# Mutating a minibinder against Teth39_1278

The target was the UPF0122 protein Teth39_1278 from Thermoanaerobacter pseudethanolicus.

Target sequence: MDDDFLFMTLLYDFYGALLTDKQREIFEMYYLNDYSLGEISELLDISRQGVYDTLKRAESSLEFFEEKLGLVKRHQEIMNKLDKIKKGIEIIRERERDPEILKIIEEIAREIEELNP

Starting binder sequence: SEKVRRRKRRVRAALIRISFNADYLIQNDPLALAAAFALGKEYRVLQAAFDADKKDNDDILKKLEKAAKKVLAKLRALLLSYFLREMKKKGVN

This is the structural model for those sequences.
């Protein structure tokens, strides 16, 4: 899966409502439904250059909102840190012998799974 | 076929987006918590069905794509609601 392509669609899920209706329509056709620029041009009766320009403005707007708000990147960082914590807890769970410490570890692991199912 | 492979990629991407968006709302928006948990349950059903489709049946993939789009639309609406409330709290826009 192309990480840049996926990231752009995540930006759309967070900030797509801030795009103009035309930007949203063209973005969805291209990124979510695999239409080519030519197909979009024909379906919407807009020049290929007009489709391309609109798509680039949509992409730039989404990137601008992420630059200002950072919601998607920040969440990715939190999820990565939680994944690292899960892995560390598993190592401790495998090596720890003290039942009282293991009980605490199991409670922590359960809480993390509830946050990140 | 290429058409089926493209649909499978779209479904896979949509499932990743659903998981990401639902987890975000669960962790960040107490007002959306119940709805986000319910949508997370729908995600697990869709993911299981996707994983079970070993032969890439296009009829199954079409149903999964349609269902995933519905879940994503609901998640985007919840994200918008959350986003607007956060912007209001920060005095933005």
């Amino acid at each position: 899966m192309d990480d840049d392509f996926l990231f752009m669609t995540l930006l759309y899920d967070f900030y797509g409502a801030l795009l103009t209706d035309k930007q949203r329509e063209i973005f969805e056709m291209y990124y979510l439904n695999d239409y080519s620029l030519g197909e979009i041009s024909e379906l919407l009766d807009i020049s290929r250059q007009g489709v391309y320009d609109t798509l680039k403005r949509a992409e730039s707007s989404l990137e601008f909102f992420e630059e200002k708000l950072g919601l998607v990147k920040r969440h990715q960082e939190i999820m990565n840190k939680l994944d690292k914590i899960k892995k560390g807890i598993e190592i401790i769970r495998e090596r720890e012998r003290d039942p009282e410490i293991l009980k605490i570890i199991e409670e922590i692991a359960r809480e993390i799974e509830e946050l990140n199912p | 076929s290429e058409k089926v492979r493209r649909r499978k990629r779209r479904v896979r991407a949509a499932l990743i987006r659903i998981s990401f968006n639902a987890d975000y709302l669960i962790q960040n928006d107490p007002l959306a918590l119940a709805a986000a948990f319910a949508l997370g349950k729908e995600y697990r059903v869709l993911q299981a069905a996707f994983d079970a489709d070993k032969k890439d049946n296009d009829d199954i993939l079409k149903k999964l794509e349609k269902a995933a789009k519905k879940v994503l639309a609901k998640l985007r609406a919840l994200l918008l609601s959350y986003f607007l409330r956060e912007m209001k709290k920060k005095g933005v826009n």

Every structure and binding outcome here was predicted by computer, and none was measured.

## 1. Position 37

Mutating the binder from F to K at position 37 made predicted binding go up. Neither side chain, on helix 2, kept a lasting contact with the target, although binder I26 newly met target P117. Lysine may better suit the acidic stretch around target E114, but the contacts did not settle the cause. This design became the incumbent, the best so far and the base for further mutation.

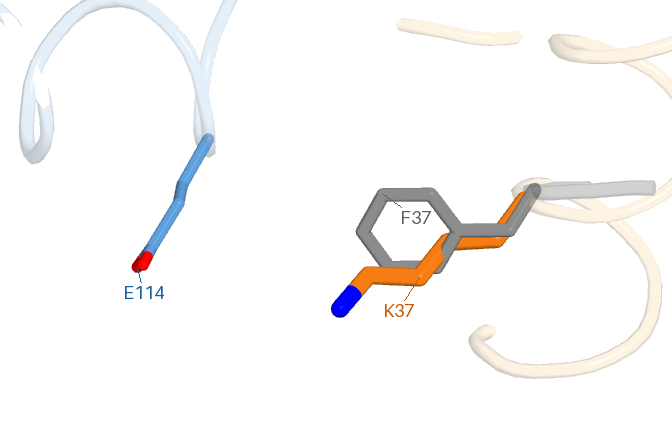
F to K at position 37 near target E114, with the old side chain gray, the new one orange and target residues blue. These views use one predicted model apiece and draw its polar contacts as dashes; the text goes by what most predictions agree on, which may be fewer bonds.

## 2. Position 80

The variant with L to M at position 80 was predicted to bind about as well as the incumbent. Both side chains reached from helix 3 to target A17, suggesting that either hydrophobic residue could cover this small patch. Leucine stayed.

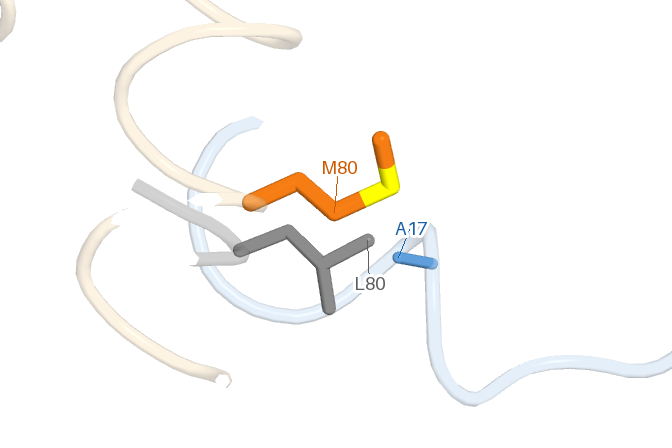
L to M at position 80 beside target A17.

## 3. Position 55

Changing K to N at position 55 left the computed strength of the interaction essentially alone. This loop position did not engage the target before or after, which probably explains why its charge mattered little. The mutation was dropped.

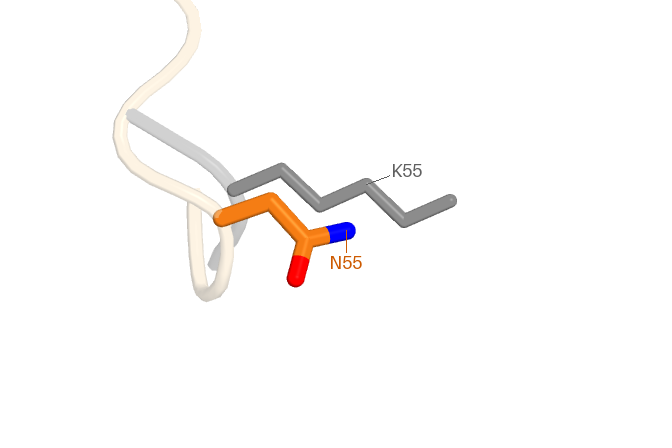
K to N at position 55, with no target residue close enough to show.

## 4. Positions 6 and 17

Given R to N at position 6 and R to I at position 17, the model expected greatly diminished binding. On the incumbent's helix 1, R6 only grazed target D34, while R17 lay against target T9 and L10 and formed a salt bridge with target D13.

The mutant could not be placed reliably on the target, so its contacts were unknown. Losing the charge pair with D13 is a plausible cause, but the mutations were not tested separately. Both were discarded.

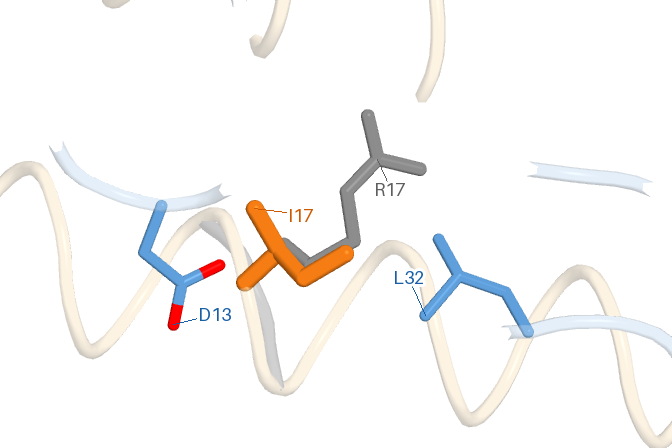
R to I at position 17 near target D13 and L32, with the old binder laid onto the new pose.

## 5. Position 83

With F to Y at position 83, predicted binding went down. The phenylalanine on helix 3 had nestled among target Y15, L18, L69 and L71. Tyrosine kept Y15 and L18, and it touched target F14 and hydrogen-bonded to its backbone, but it lost L69 and L71. Accommodating a hydroxyl in this greasy patch may have cost more than the bond repaid. The incumbent stood.

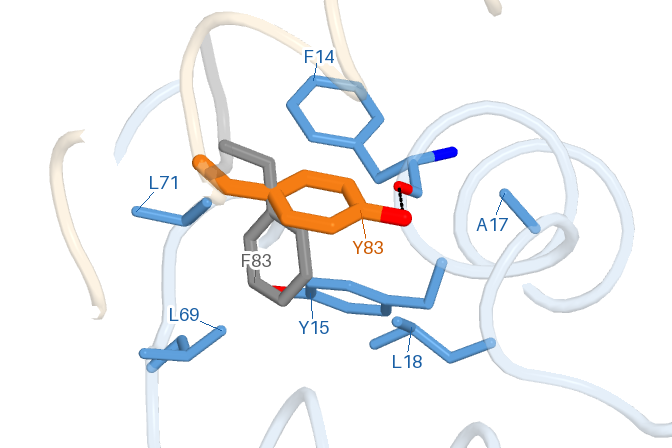
F to Y at position 83 among target F14, Y15, L18, L69 and L71.

## 6. Positions 20 and 23

The design with F to V at position 20 and D to F at position 23 was predicted to be far less able to bind. On helix 1, F20 had spanned target L10, F14, V72, H75 and Q76. The shorter valine lost V72, Q76 and a backbone hydrogen bond with H75.

At position 23, aspartate had touched target M79 and N116, whereas phenylalanine spread over H75, I78, M79, L82 and L115. Elsewhere, binder R10 and N21 lost packing contacts. Shrinking one side chain may have left a gap, or enlarging the other may have shifted the helix. Neither mutation was kept.

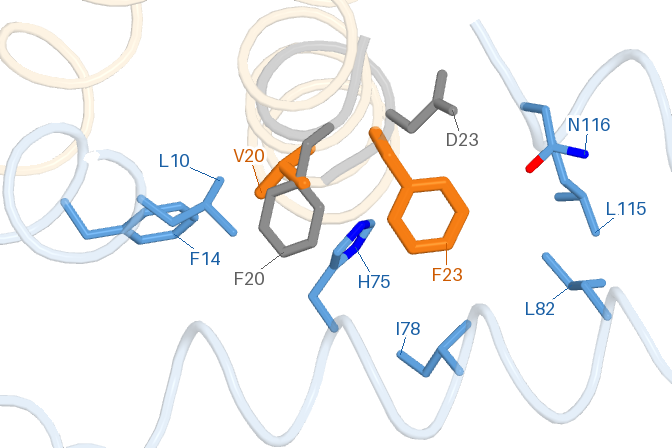
F to V at position 20 and D to F at position 23, with target L10, F14, H75, I78, L82 and L115.

## 7. Positions 26 and 83

Together, I to R at position 26 and F to K at position 83 sharply weakened the modelled interaction. R26 preserved isoleucine's contact with target P117 and added hydrogen bonds to the backbone of target E114 and L115. K83 bonded to the backbone of target F14 but gave up the ring's contacts with Y15, L18, L69 and L71.

A charge in that hydrophobic patch is a likely liability, in keeping with the tyrosine result, though R26 could share the blame. The pair was rejected.

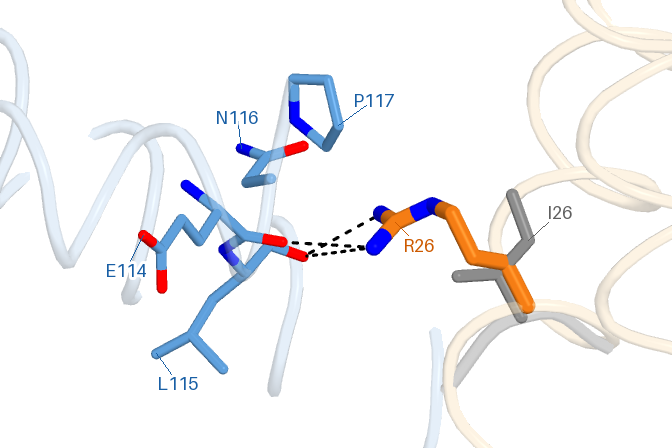
I to R at position 26 beside target E114, L115, N116 and P117.

## 8. Positions 23 and 24

Given D to S at position 23 and Y to F at position 24, the model expected improved binding. Serine stayed against target M79, let go of N116 and hydrogen-bonded to the backbone of L115. Its helix 1 neighbour F24 retained tyrosine's contacts with target F14 and H75 and also reached L71. Binder Y43 newly met target P117.

A small, neutral hydrogen-bond donor may suit the target backbone better than aspartate, and a ring without a hydroxyl may sit more comfortably beside leucine. Either could explain the gain, and both entered the new incumbent.

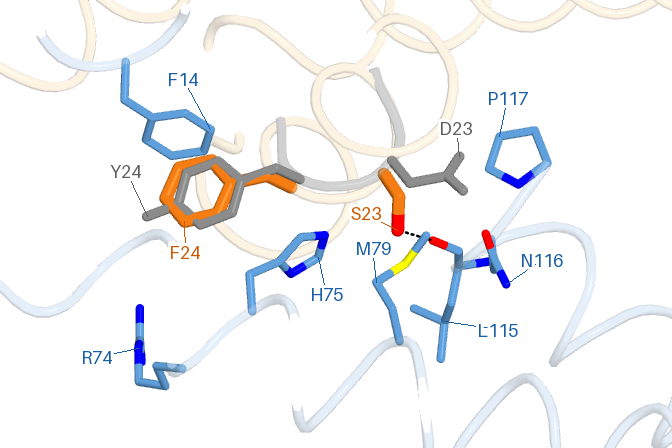
D to S at position 23 and Y to F at position 24, with target F14, H75, M79, L115 and N116.

## 9. Positions 13 and 22

With A to I at both positions 13 and 22, predicted binding stayed roughly put. Binder A13 had only brushed target L6, while I13 reached M1 and F5. I22 met target P117, where alanine had made no lasting contact. However, binder Q27 lost its hold on target L115, and binder R17 left target T9 for L32. Gains and losses may have cancelled, and the incumbent remained.

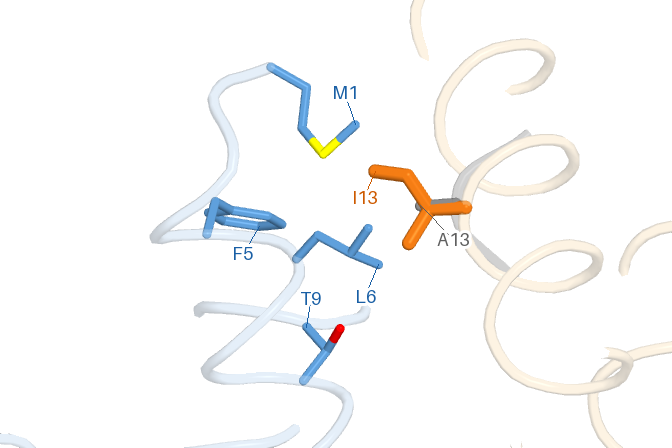
A to I at position 13 near target M1, F5, L6 and T9.

## 10. Position 44

The variant with R to K at position 44 was expected to be about as able to bind as the incumbent. From helix 2, lysine reproduced arginine's salt bridge with target E113 and its contact with P117, as one long, positive side chain often can for another. Arginine was retained.

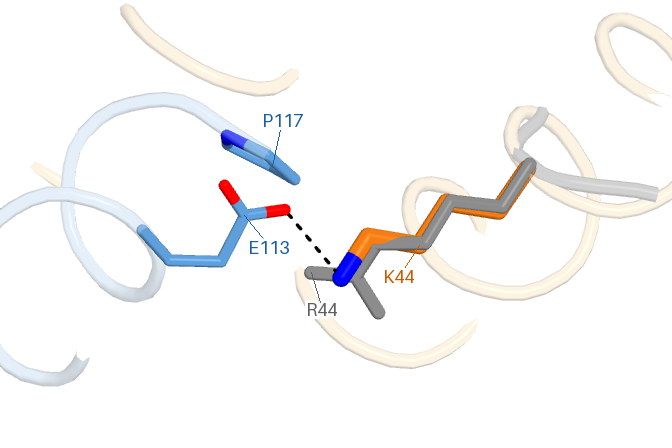
R to K at position 44 beside target E113 and P117.

## 11. Positions 6 and 44

Combining R to A at position 6 with R to K at position 44 left predicted affinity much as it was. K44 again met target E113 and P117, and alanine, like arginine, only skimmed target D34. Binder S23 lost its bond to target L115 without evident cost.

Neither mutation was adopted. Still, R6 looked dispensable, which points toward position 17 as the larger problem in design 4.

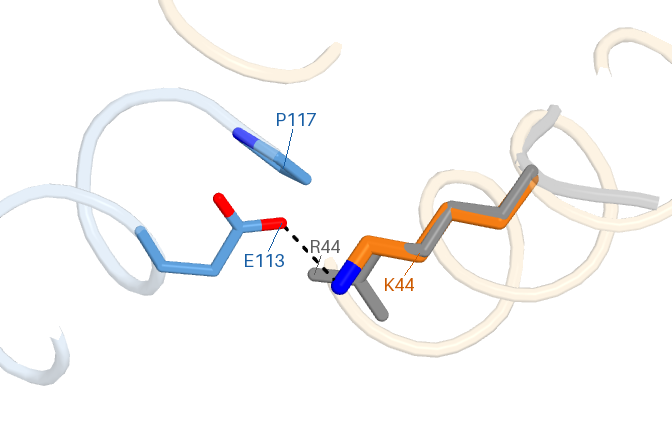
R to K at position 44 with target E113 and P117.

## 12. Position 21

Given N to H at position 21, the model expected diminished binding. Like asparagine, histidine touched and hydrogen-bonded to target D13 from helix 1, and it added a contact with F14. But binder R10 and K69 both lost target N33, and binder R76 lost target Y12. The bulkier ring may have nudged the surrounding interface apart, so asparagine stayed.

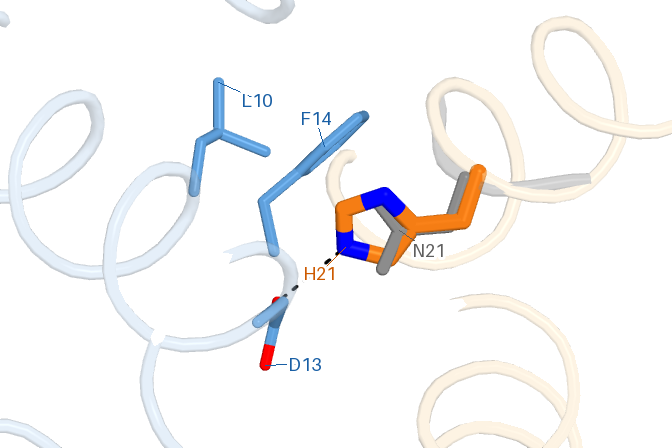
N to H at position 21 near target L10, D13 and F14.

## 13. Positions 13 and 83

With A to I at position 13 and F to V at position 83, predicted binding went up slightly. I13 again traded a faint touch on target L6 for M1 and F5. In this incumbent, F83 no longer held a consistent contact, whereas valine settled against target F14 and Y15. Binder Y82 also reached target L71, and binder R9 formed a salt bridge with target D34.

Better hydrophobic fit at either site could account for the small gain. Both mutations passed into the new incumbent.

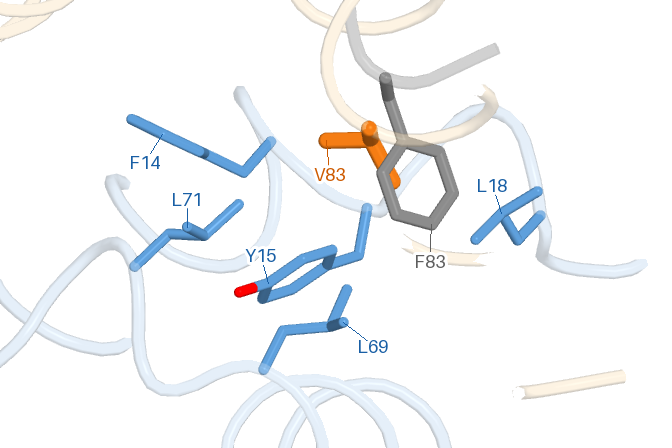
F to V at position 83 among target F14, Y15, L18, L69 and L71.

## 14. Positions 44 and 86

The design with R to A at position 44 and E to M at position 86 was predicted to bind about equally well. Alanine gave up all of arginine's contacts with target E113 and P117, while position 86 on helix 3 only grazed target L69 either way. Binder K37 gained a salt bridge with target E114, which may have compensated, or R44 may simply have contributed little. The incumbent was unchanged.

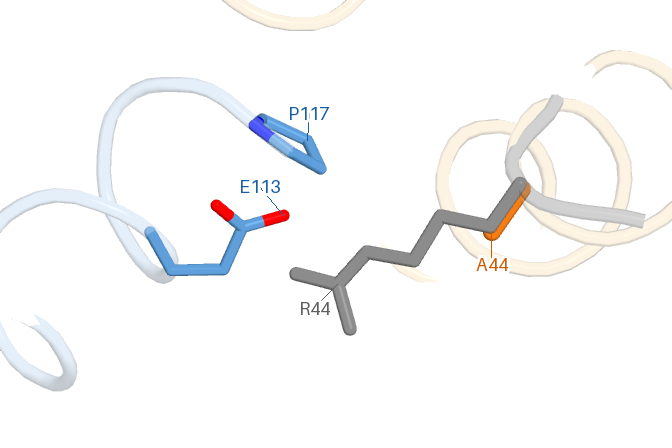
R to A at position 44 near target E113 and P117.

## 15. Positions 43 and 83

Mutating Y to F at position 43 and V to F at position 83 made little difference to computed binding. Either ring at 43 rested on target P117, suggesting that the hydroxyl was unnecessary. F83 touched target L18 and L69 in place of valine's F14 and Y15, while binder F24 and Y82 lost target L71. The patch seemed to accept different hydrophobic arrangements. Neither mutation was carried forward.

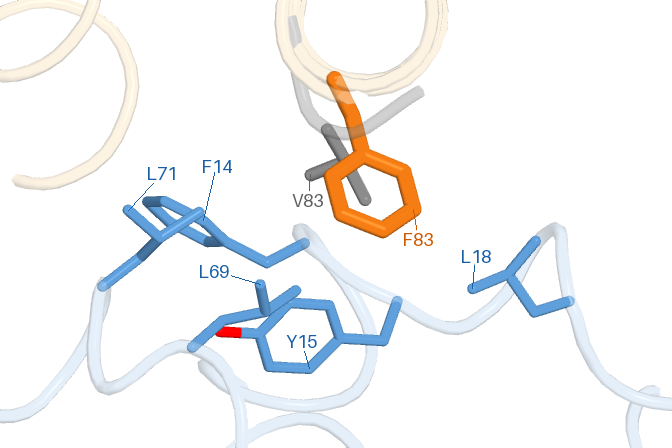
V to F at position 83 with target F14, Y15, L18, L69 and L71.

## 16. Position 90

Given K to R at position 90, the model expected essentially unaltered binding. Lysine, late in helix 3, had brushed target K68 and L69. Arginine leaned on L69 and hydrogen-bonded to its backbone, but also approached target R74, whose like charge may have offset the benefit. Lysine stayed.

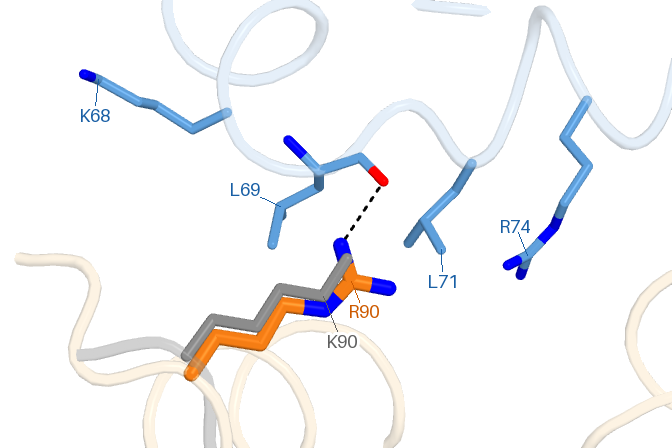
R in place of K at position 90, near target K68, L69, L71 and R74.

## What this target wants from a binder

Design 13 was the best overall, with far better predicted binding than the start. It carried A to I at position 13, D to S at 23, Y to F at 24, F to K at 37 and F to V at 83.

Final binder sequence: SEKVRRRKRRVRIALIRISFNASFLIQNDPLALAAAKALGKEYRVLQAAFDADKKDNDDILKKLEKAAKKVLAKLRALLLSYVLREMKKKGVN

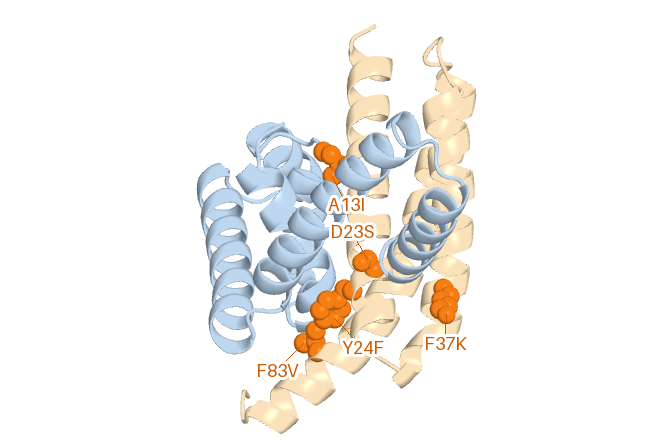
The final complex, with the target pale blue, the binder pale orange and side chains that differ from the start as orange spheres.

The predictions favored an interface carried by binder helices 1 and 3. At its hydrophobic center, binder F20 and F24 lay against target F14 and H75, with small, neutral S23 beside target M79. Its polar side gathered binder R17, N21 and R76 around target D13, pairing positive charges and a compact amide with that acid. Position 83 did best with a nonpolar side chain, valine or phenylalanine. Lysine was preferred to phenylalanine at 37, while binder positions 6, 44, 55, 80 and 90 each tolerated a substitution.

The predictions argued against a hydroxyl or a positive charge at binder position 83 and a bulkier ring at 21. On the less direct evidence of paired mutations, they also discouraged removing R17, or shrinking F20 while enlarging residue 23. Added contacts alone were a poor guide, since several designs made new ones and were still predicted to bind worse.